# Editing a minibinder against molybdenum cofactor guanylyltransferase protein B

The target is molybdenum cofactor guanylyltransferase protein B.

Target sequence: MKRKIIAFSGPSNSGKTTLITKIANKFIQEGLKILIIKHDPSDKAQFDFNGKDSFKFFQTGAEVMVLSPTRTTFFSHQQRNILESLKMIDDFDLCMVEGLKNLDLPRISVFCKKIDEDYFAFSNAIASYEKIEYKNLQWLDLNDLESICAYILKNAKNL

Starting minibinder sequence: GELEDLAEAMEEFVEGGEEFLDNVEFYAKVLRRMPSFLDTLNPEEREFLQALVRTLEELRARGLSREEIAARTRAVGREHVARVRELAAQ

Backbone model:
Amino acid sequence: MKRKIIAFSGPSNSGKTTLITKIANKFIQEGLKILIIKHDPSDKAQFDFNGKDSFKFFQTGAEVMVLSPTRTTFFSHQQRNILESLKMIDDFDLCMVEGLKNLDLPRISVFCKKIDEDYFAFSNAIASYEKIEYKNLQWLDLNDLESICAYILKNAKNL
Amino acid sequence: GELEDLAEAMEEFVEGGEEFLDNVEFYAKVLRRMPSFLDTLNPEEREFLQALVRTLEELRARGLSREEIAARTRAVGREHVARVRELAAQ
Repeated sequence: MKRKIIAFSGPSNSGKTTLITKIANKFIQEGLKILIIKHDPSDKAQFDFNGKDSFKFFQTGAEVMVLSPTRTTFFSHQQRNILESLKMIDDFDLCMVEGLKNLDLPRISVFCKKIDEDYFAFSNAIASYEKIEYKNLQWLDLNDLESICAYILKNAKNL
Repeated sequence: GELEDLAEAMEEFVEGGEEFLDNVEFYAKVLRRMPSFLDTLNPEEREFLQALVRTLEELRARGLSREEIAARTRAVGREHVARVRELAAQ
């Protein structure tokens, strides 16, 4: 089964997380399997807390896998690039990447407020409320989620 | 014009090398799980994609090899590209 990938960019509070969440909800509701990869360059993500058994296990330096009735959680000390990460999980139809601007991926830059033209050079489409006309960029209307989803399915790249 | 641009995009899809059949397989899944996707396509895109998916599924059901399925499905795609180019020339 073939899998596709597309990326999203935008400054802080640009609405990219909100948009990605809406898109994922729609695709999952309609039966697609979605993977989201988020770039965390400042190492700010936290998904466990002090006092839990999984946290205690992780603090030993061990790799930890938690098997719950409805989900699996994996905690790893290893830094992985996107290719290494995609070797770990392959049961999806579409991967949406938030960030990783230096990757050669089709890319939607999201602006719920001020449009930042610095993003145009590495973007294939701009998602904004204000219509834009710029050479070789597709405008996507943030008010039209269905059109954005169609764009993604048409323009995502094969893995 | 728009038809010429469409024909070029369709041709790029058809002549995209080893990824062609992978792309048709992806859209076969999309159409099965998300048929509303068809409503976002213009008539020429819709007919093109549906013809490719039908061809893939029919030939797979007959047990043809992946290489033969790819070759025959690509031929169907080329017929549609030629048709759109003919329309663009009118």

All structures and outcomes here are computed predictions about the binding interface, not measurements.

## The patch at target Glu30 and the target's chain ends

Round 1 makes M34N in the loop after binder helix 2, where Met34 rests against target Phe27, Glu30 and Leu153. Predicted affinity decreases relative to the starting design, which remains the parent, the best design so far. The complex cannot be modelled with confidence, so the new contacts are unknown. Asparagine is probably too short and polar to cover the hydrophobic surface of target Phe27 and Leu153.

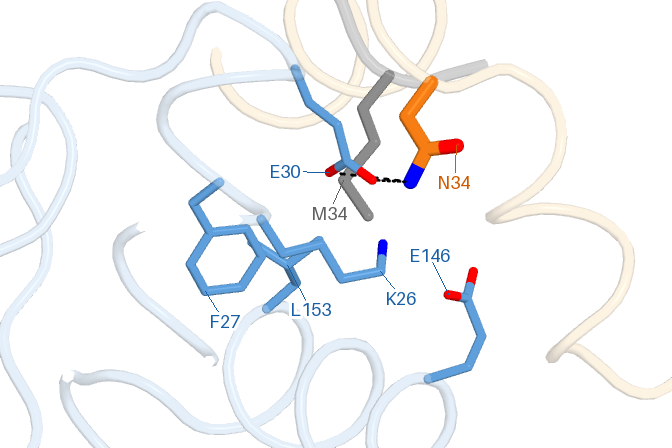
M34N near target Phe27, Glu30 and Leu153, with the old side chain in gray, the new one in orange and target residues in blue. These views use one predicted model apiece and draw its polar contacts as dashes; the text follows the consensus of the predictions, so the two can differ.

Round 2 tries S36D in binder helix 3, where Ser36 only grazes target Glu30. The calculation disfavors the edit, and it is dropped. No reliable placement of the binder emerges, but repulsion between the new carboxylate and target Glu30 is a plausible cause.

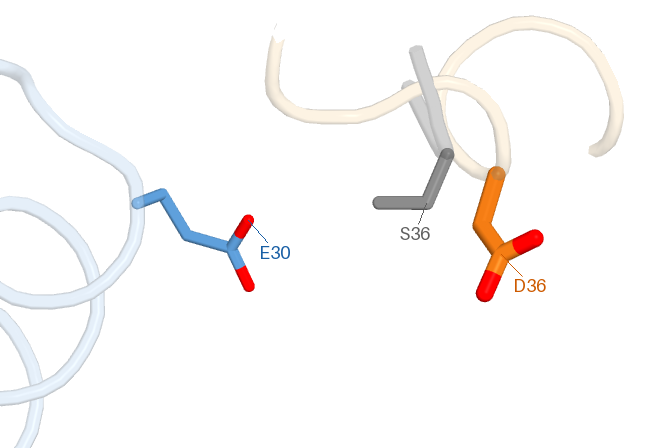
S36D beside target Glu30.

Round 3 brings E19R/D22S to binder helix 2. Glu19 lies against target Asn158 and hydrogen-bonds to it, while Asp22 forms a salt bridge with target Lys2. The pair lowers predicted affinity and is not kept. The binding geometry is uncertain. Removing acids and adding an arginine may suit the target's basic N-terminus poorly, though the effects of the two edits cannot be separated.

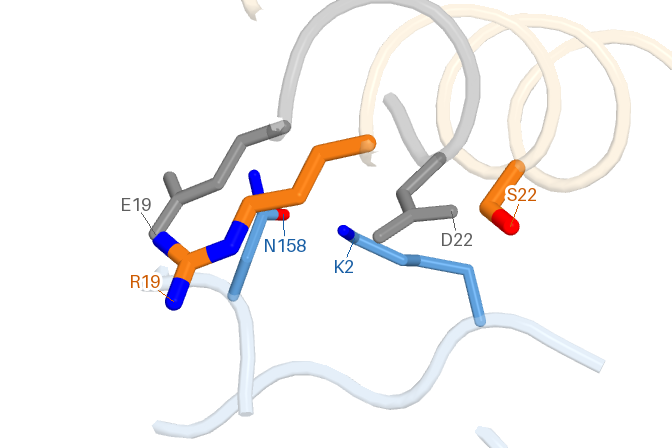
E19R/D22S with target Lys2 and Asn158.

Round 4 applies M34K, again replacing the methionine that touches target Phe27, Glu30 and Leu153. Predicted affinity is about the same, so the parent keeps Met34. The lysine stays against target Glu30 and Leu153 and makes salt bridges with Glu30 and Glu146, but it loses Phe27 and sits near the like charge of target Lys26. Elsewhere, binder Lys29 gains contact with target Leu32, and binder Ser36 hydrogen-bonds to target Glu146. Unlike asparagine, lysine has a long hydrocarbon stem that can partly stand in for methionine, and its gains and costs seem to cancel.

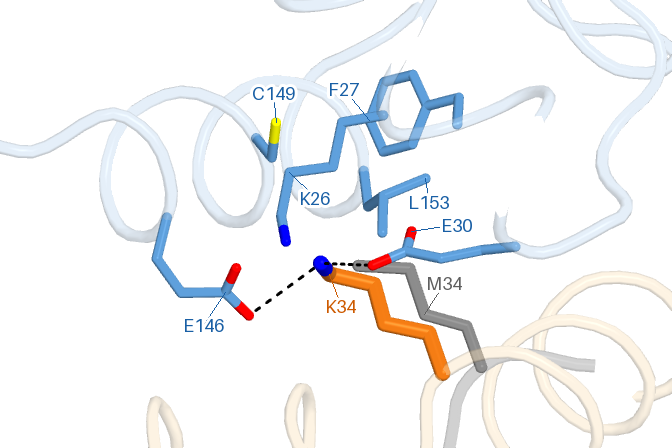
M34K among target Lys26, Phe27, Glu30, Glu146 and Leu153.

Round 5 introduces F26W in binder helix 2, where Phe26 lies against target Lys4 and Leu153. Predicted affinity increases, and this design becomes the parent. Trp26 keeps those contacts, reaches target Lys2 and Arg3, and hydrogen-bonds to the backbone of target Asp93. The indole likely helps by covering more surface and by supplying an NH donor that phenylalanine lacks.

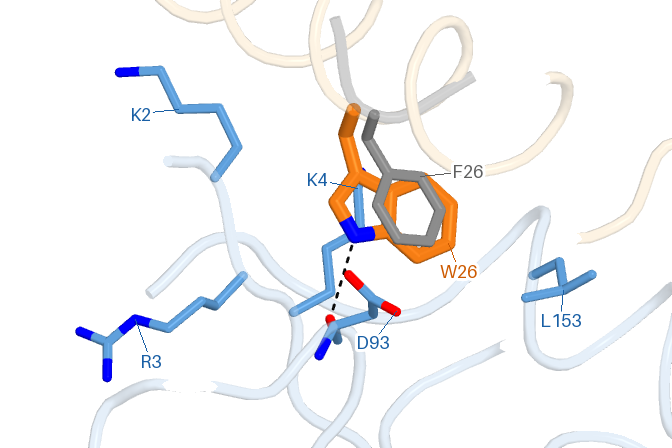
F26W with target Lys2, Arg3, Lys4, Asp93 and Leu153.

## The rim of the interface and beyond

Round 6 makes E19Q. In the Trp26 parent, binder Glu19 only brushes target Asn158. The edit is favored by the calculation and is carried forward. Gln19 touches Asn158 just as lightly, so the contacts do not explain the gain.

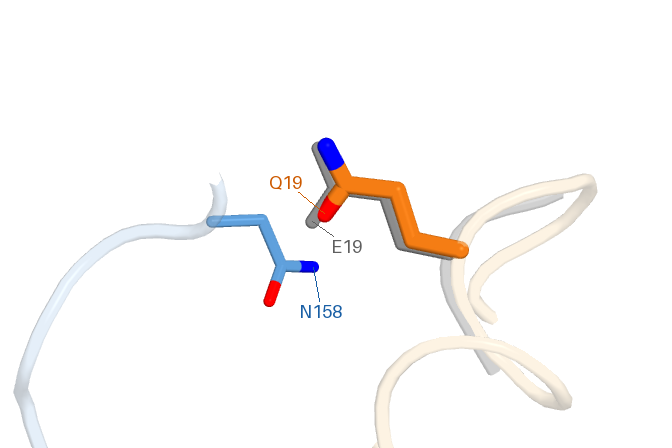
E19Q next to target Asn158.

Round 7 tests H80Q in binder helix 5, where His80 has no consistent contact with the target. The calculation shows no real preference, and His80 stays. The glutamine does not engage the target either, as fits a position outside the interface.

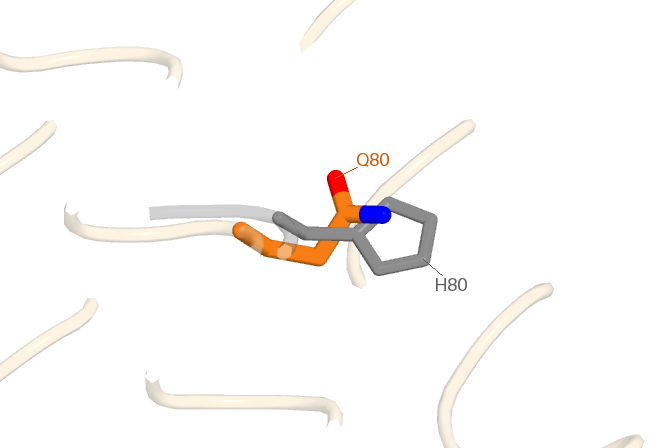
H80Q, with no target residue near enough to draw.

Round 8 places T40H in binder helix 3, where Thr40 sits on target Ala150. Predicted affinity decreases, leaving the parent as it is. His40 keeps Ala150 and also meets target Glu146. The added contact brings no net benefit in this parent, and the contacts give no clear reason for the loss.

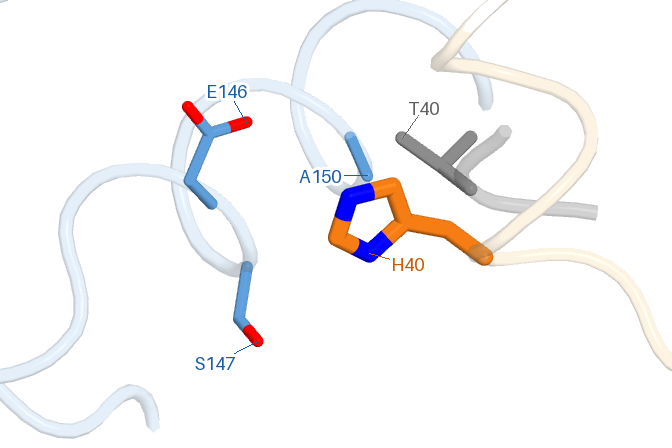
T40H facing target Glu146, Ser147 and Ala150.

Round 9 shortens an acid in binder helix 2 with E25D. Glu25 makes only glancing contact with target Lys2. The calculation disfavors this edit, so it is set aside. Asp25 has no lasting contact with the target, perhaps because its charge is held too far from the lysine.

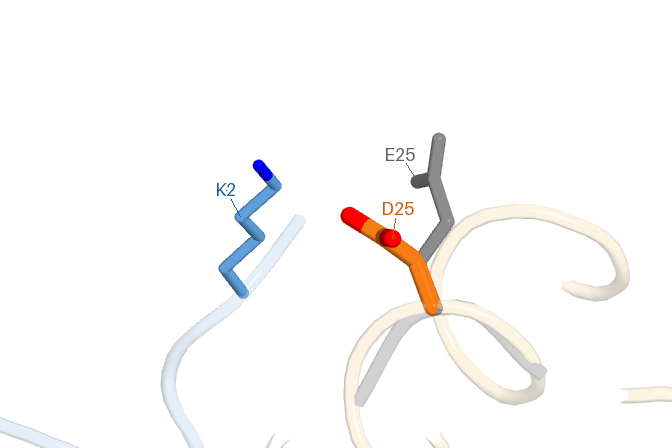
E25D near target Lys2.

Round 10 tries E25N on the same glutamate at the edge of target Lys2. Again predicted affinity decreases, and Glu25 is retained. Asn25 does not stay in touch with the target, although binder Arg33 picks up target Leu32. Both replacements are shorter than glutamate, which suggests that reach matters here, but so faint a contact is thin evidence.

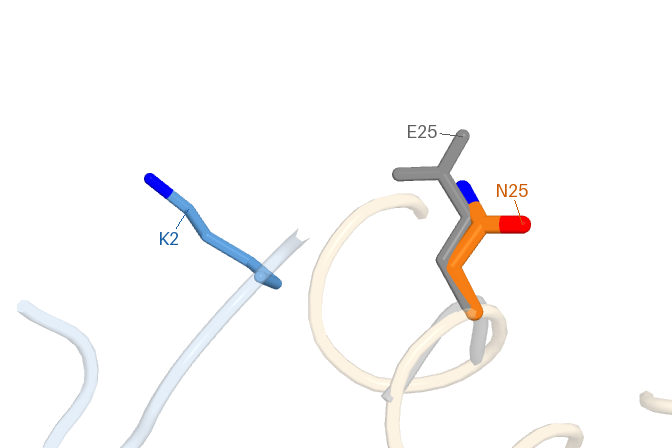
E25N near target Lys2.

## The surface around target Leu153 and outlying binder positions

Round 11 combines R33E/F37M. Binder Arg33, in helix 2, touches target Gly31, forms a salt bridge with Asp93 and lies against the similarly charged target Lys33. Binder Phe37, in helix 3, rests on target Leu153. Predicted affinity decreases sharply, and both edits are discarded. The prediction gives no dependable arrangement of the complex. The charge reversal may repel target Asp93, and methionine may cover Leu153 less well than a ring does, but neither edit is tested alone.

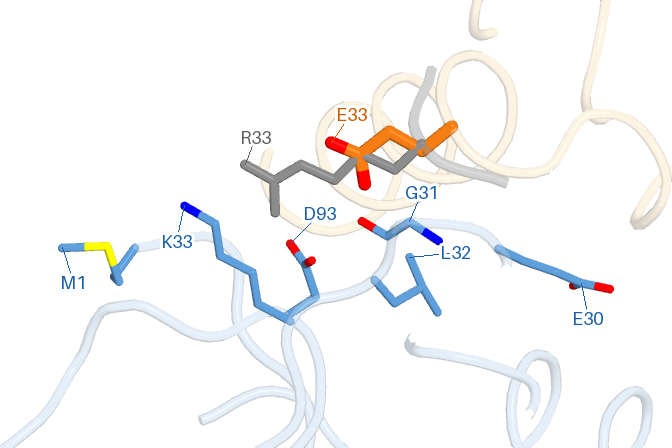
R33E with target Glu30, Gly31, Leu32, Lys33 and Asp93.

Round 12 uses F37W to enlarge the binder ring that sits on target Leu153. It is strongly disfavored by the calculation, and Phe37 stays. Trp37 spreads over target Ala150, Leu153 and Lys154, yet binder Trp26 loses target Arg3, and binder Arg33 no longer nestles against target Lys33 and Asp93. The bulkier ring may shift the binder and loosen helix 2, so the substitution that suits position 26 does not transfer to this site.

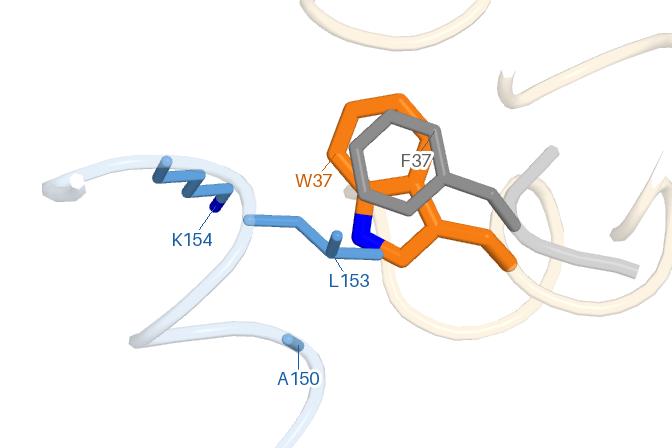
F37W over target Ala150, Leu153 and Lys154.

Round 13 makes G16A/W26F. Gly16, in binder helix 1, has no regular target partner, whereas Trp26 contacts target Lys2, Arg3, Lys4 and Leu153 and hydrogen-bonds to the Asp93 backbone. A large decrease in predicted affinity follows, and the parent stands. The binder cannot be placed reliably. Losing the indole probably contributes, in line with round 5, though a methyl group at position 16 could also disturb the binder's own fold.

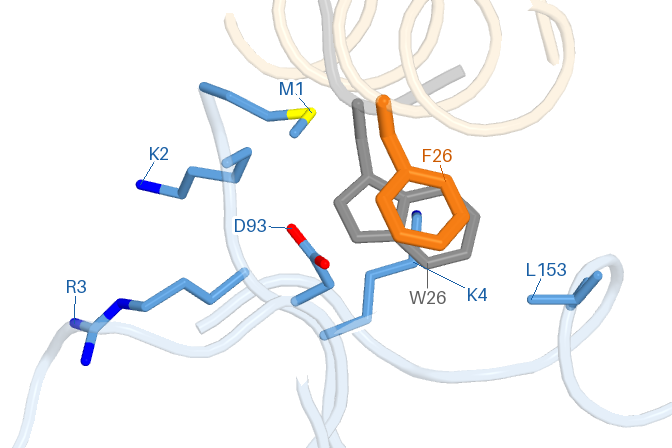
W26F with target Lys2, Arg3, Lys4, Asp93 and Leu153.

Round 14 joins two earlier edits as M34K/T40H. In this parent, binder Met34 touches target Phe27, Glu30, Leu32 and Leu153, and binder Thr40 touches target Ala150. The calculation favors the pair, making this design the new parent. Lys34 lies along target Phe27, Glu30 and Leu153 and forms salt bridges with Glu30 and Glu146, still close to target Lys26. His40 covers target Glu146, Ser147 and Ala150.

Helix 2 adjusts too. Binder Lys29, Val30 and Arg33 gain contact with target Leu32, Leu153 and Glu30, respectively. Meanwhile binder Asp22 loses its salt bridge to target Lys2, Asn23 its hydrogen bond to target Asn158, and Trp26 its contact with target Arg3. Alone, M34K is neutral and T40H is disfavored, so the two may cooperate around target Glu146, which both reach. However, the lone M34K test uses the starting design, so Trp26 and Gln19 may also change what the lysine contributes.

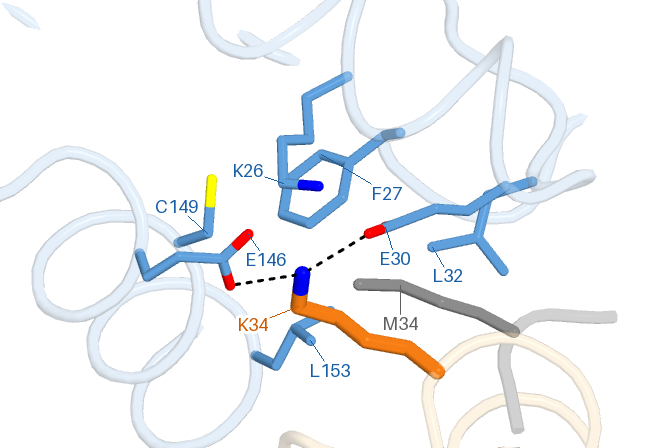
M34K amid target Lys26, Phe27, Glu30, Leu32, Glu146 and Leu153.

Round 15 trims two binder side chains with E18G/R62A. Neither Glu18, in a loop, nor Arg62, in helix 4, holds a contact with the target. Predicted affinity is essentially unchanged, and the parent is kept. Gly18 and Ala62 likewise find no target partner, which probably explains why the pair matters so little.

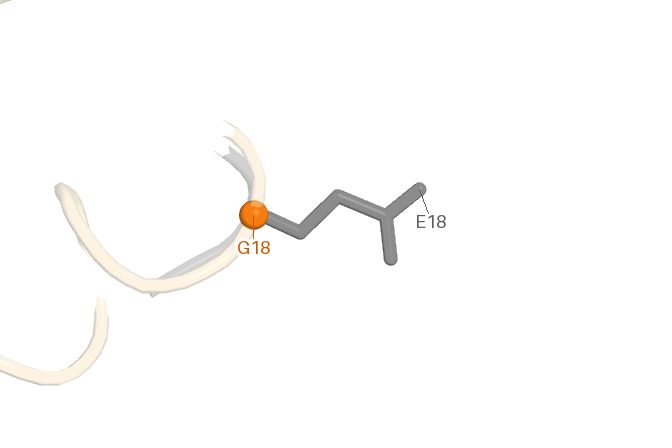
E18G, with no target residue close enough to show.

## What the binding surface asks of a binder

The best design overall carries E19Q/F26W/M34K/T40H. The calculation favors it by a wide margin over the starting design, and its interface is predicted with confidence.

Final sequence: GELEDLAEAMEEFVEGGEQFLDNVEWYAKVLRRKPSFLDHLNPEEREFLQALVRTLEELRARGLSREEIAARTRAVGREHVARVRELAAQ

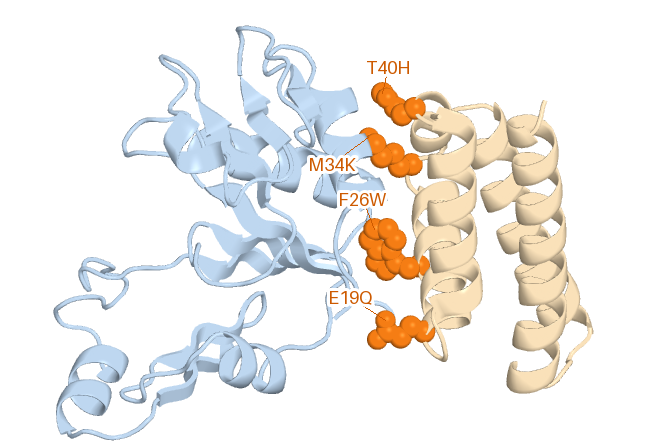
The whole final complex, with the target in pale blue, the binder in pale orange and the side chains that differ from the start as orange spheres.

The predictions favor a binder that surrounds target Leu153 with hydrophobic surface and pairs with the charges around it. Binder position 26 does better with tryptophan, which lies across target Lys2, Lys4 and Leu153 and hydrogen-bonds to the Asp93 backbone. Binder Val30 and Phe37 add to the cover over Leu153. Position 34 suits a long side chain with a nonpolar stem, and lysine, bridging to target Glu30 and Glu146, is favored there in combination with His40.

Around this center, binder Lys29 and Glu45 form salt bridges with target Asp93 and Lys154, while binder Asn23 and Tyr27 hydrogen-bond to target Lys4 and the Leu153 backbone. These binder positions are never edited, so their value is inferred from the model alone. At the rim, the calculation prefers Gln19 and the full-length Glu25, while the rounds confined to positions off the interface make little difference.

The predictions argue against a short polar residue at binder position 34, an aspartate at 36, tryptophan at 37, and His40 without Lys34. They also disfavor E19R/D22S, R33E/F37M and G16A/W26F, each judged only as a pair. Extra contact at one position is not enough to raise predicted affinity, and a larger side chain is best avoided where it appears to loosen helix 2 from the target.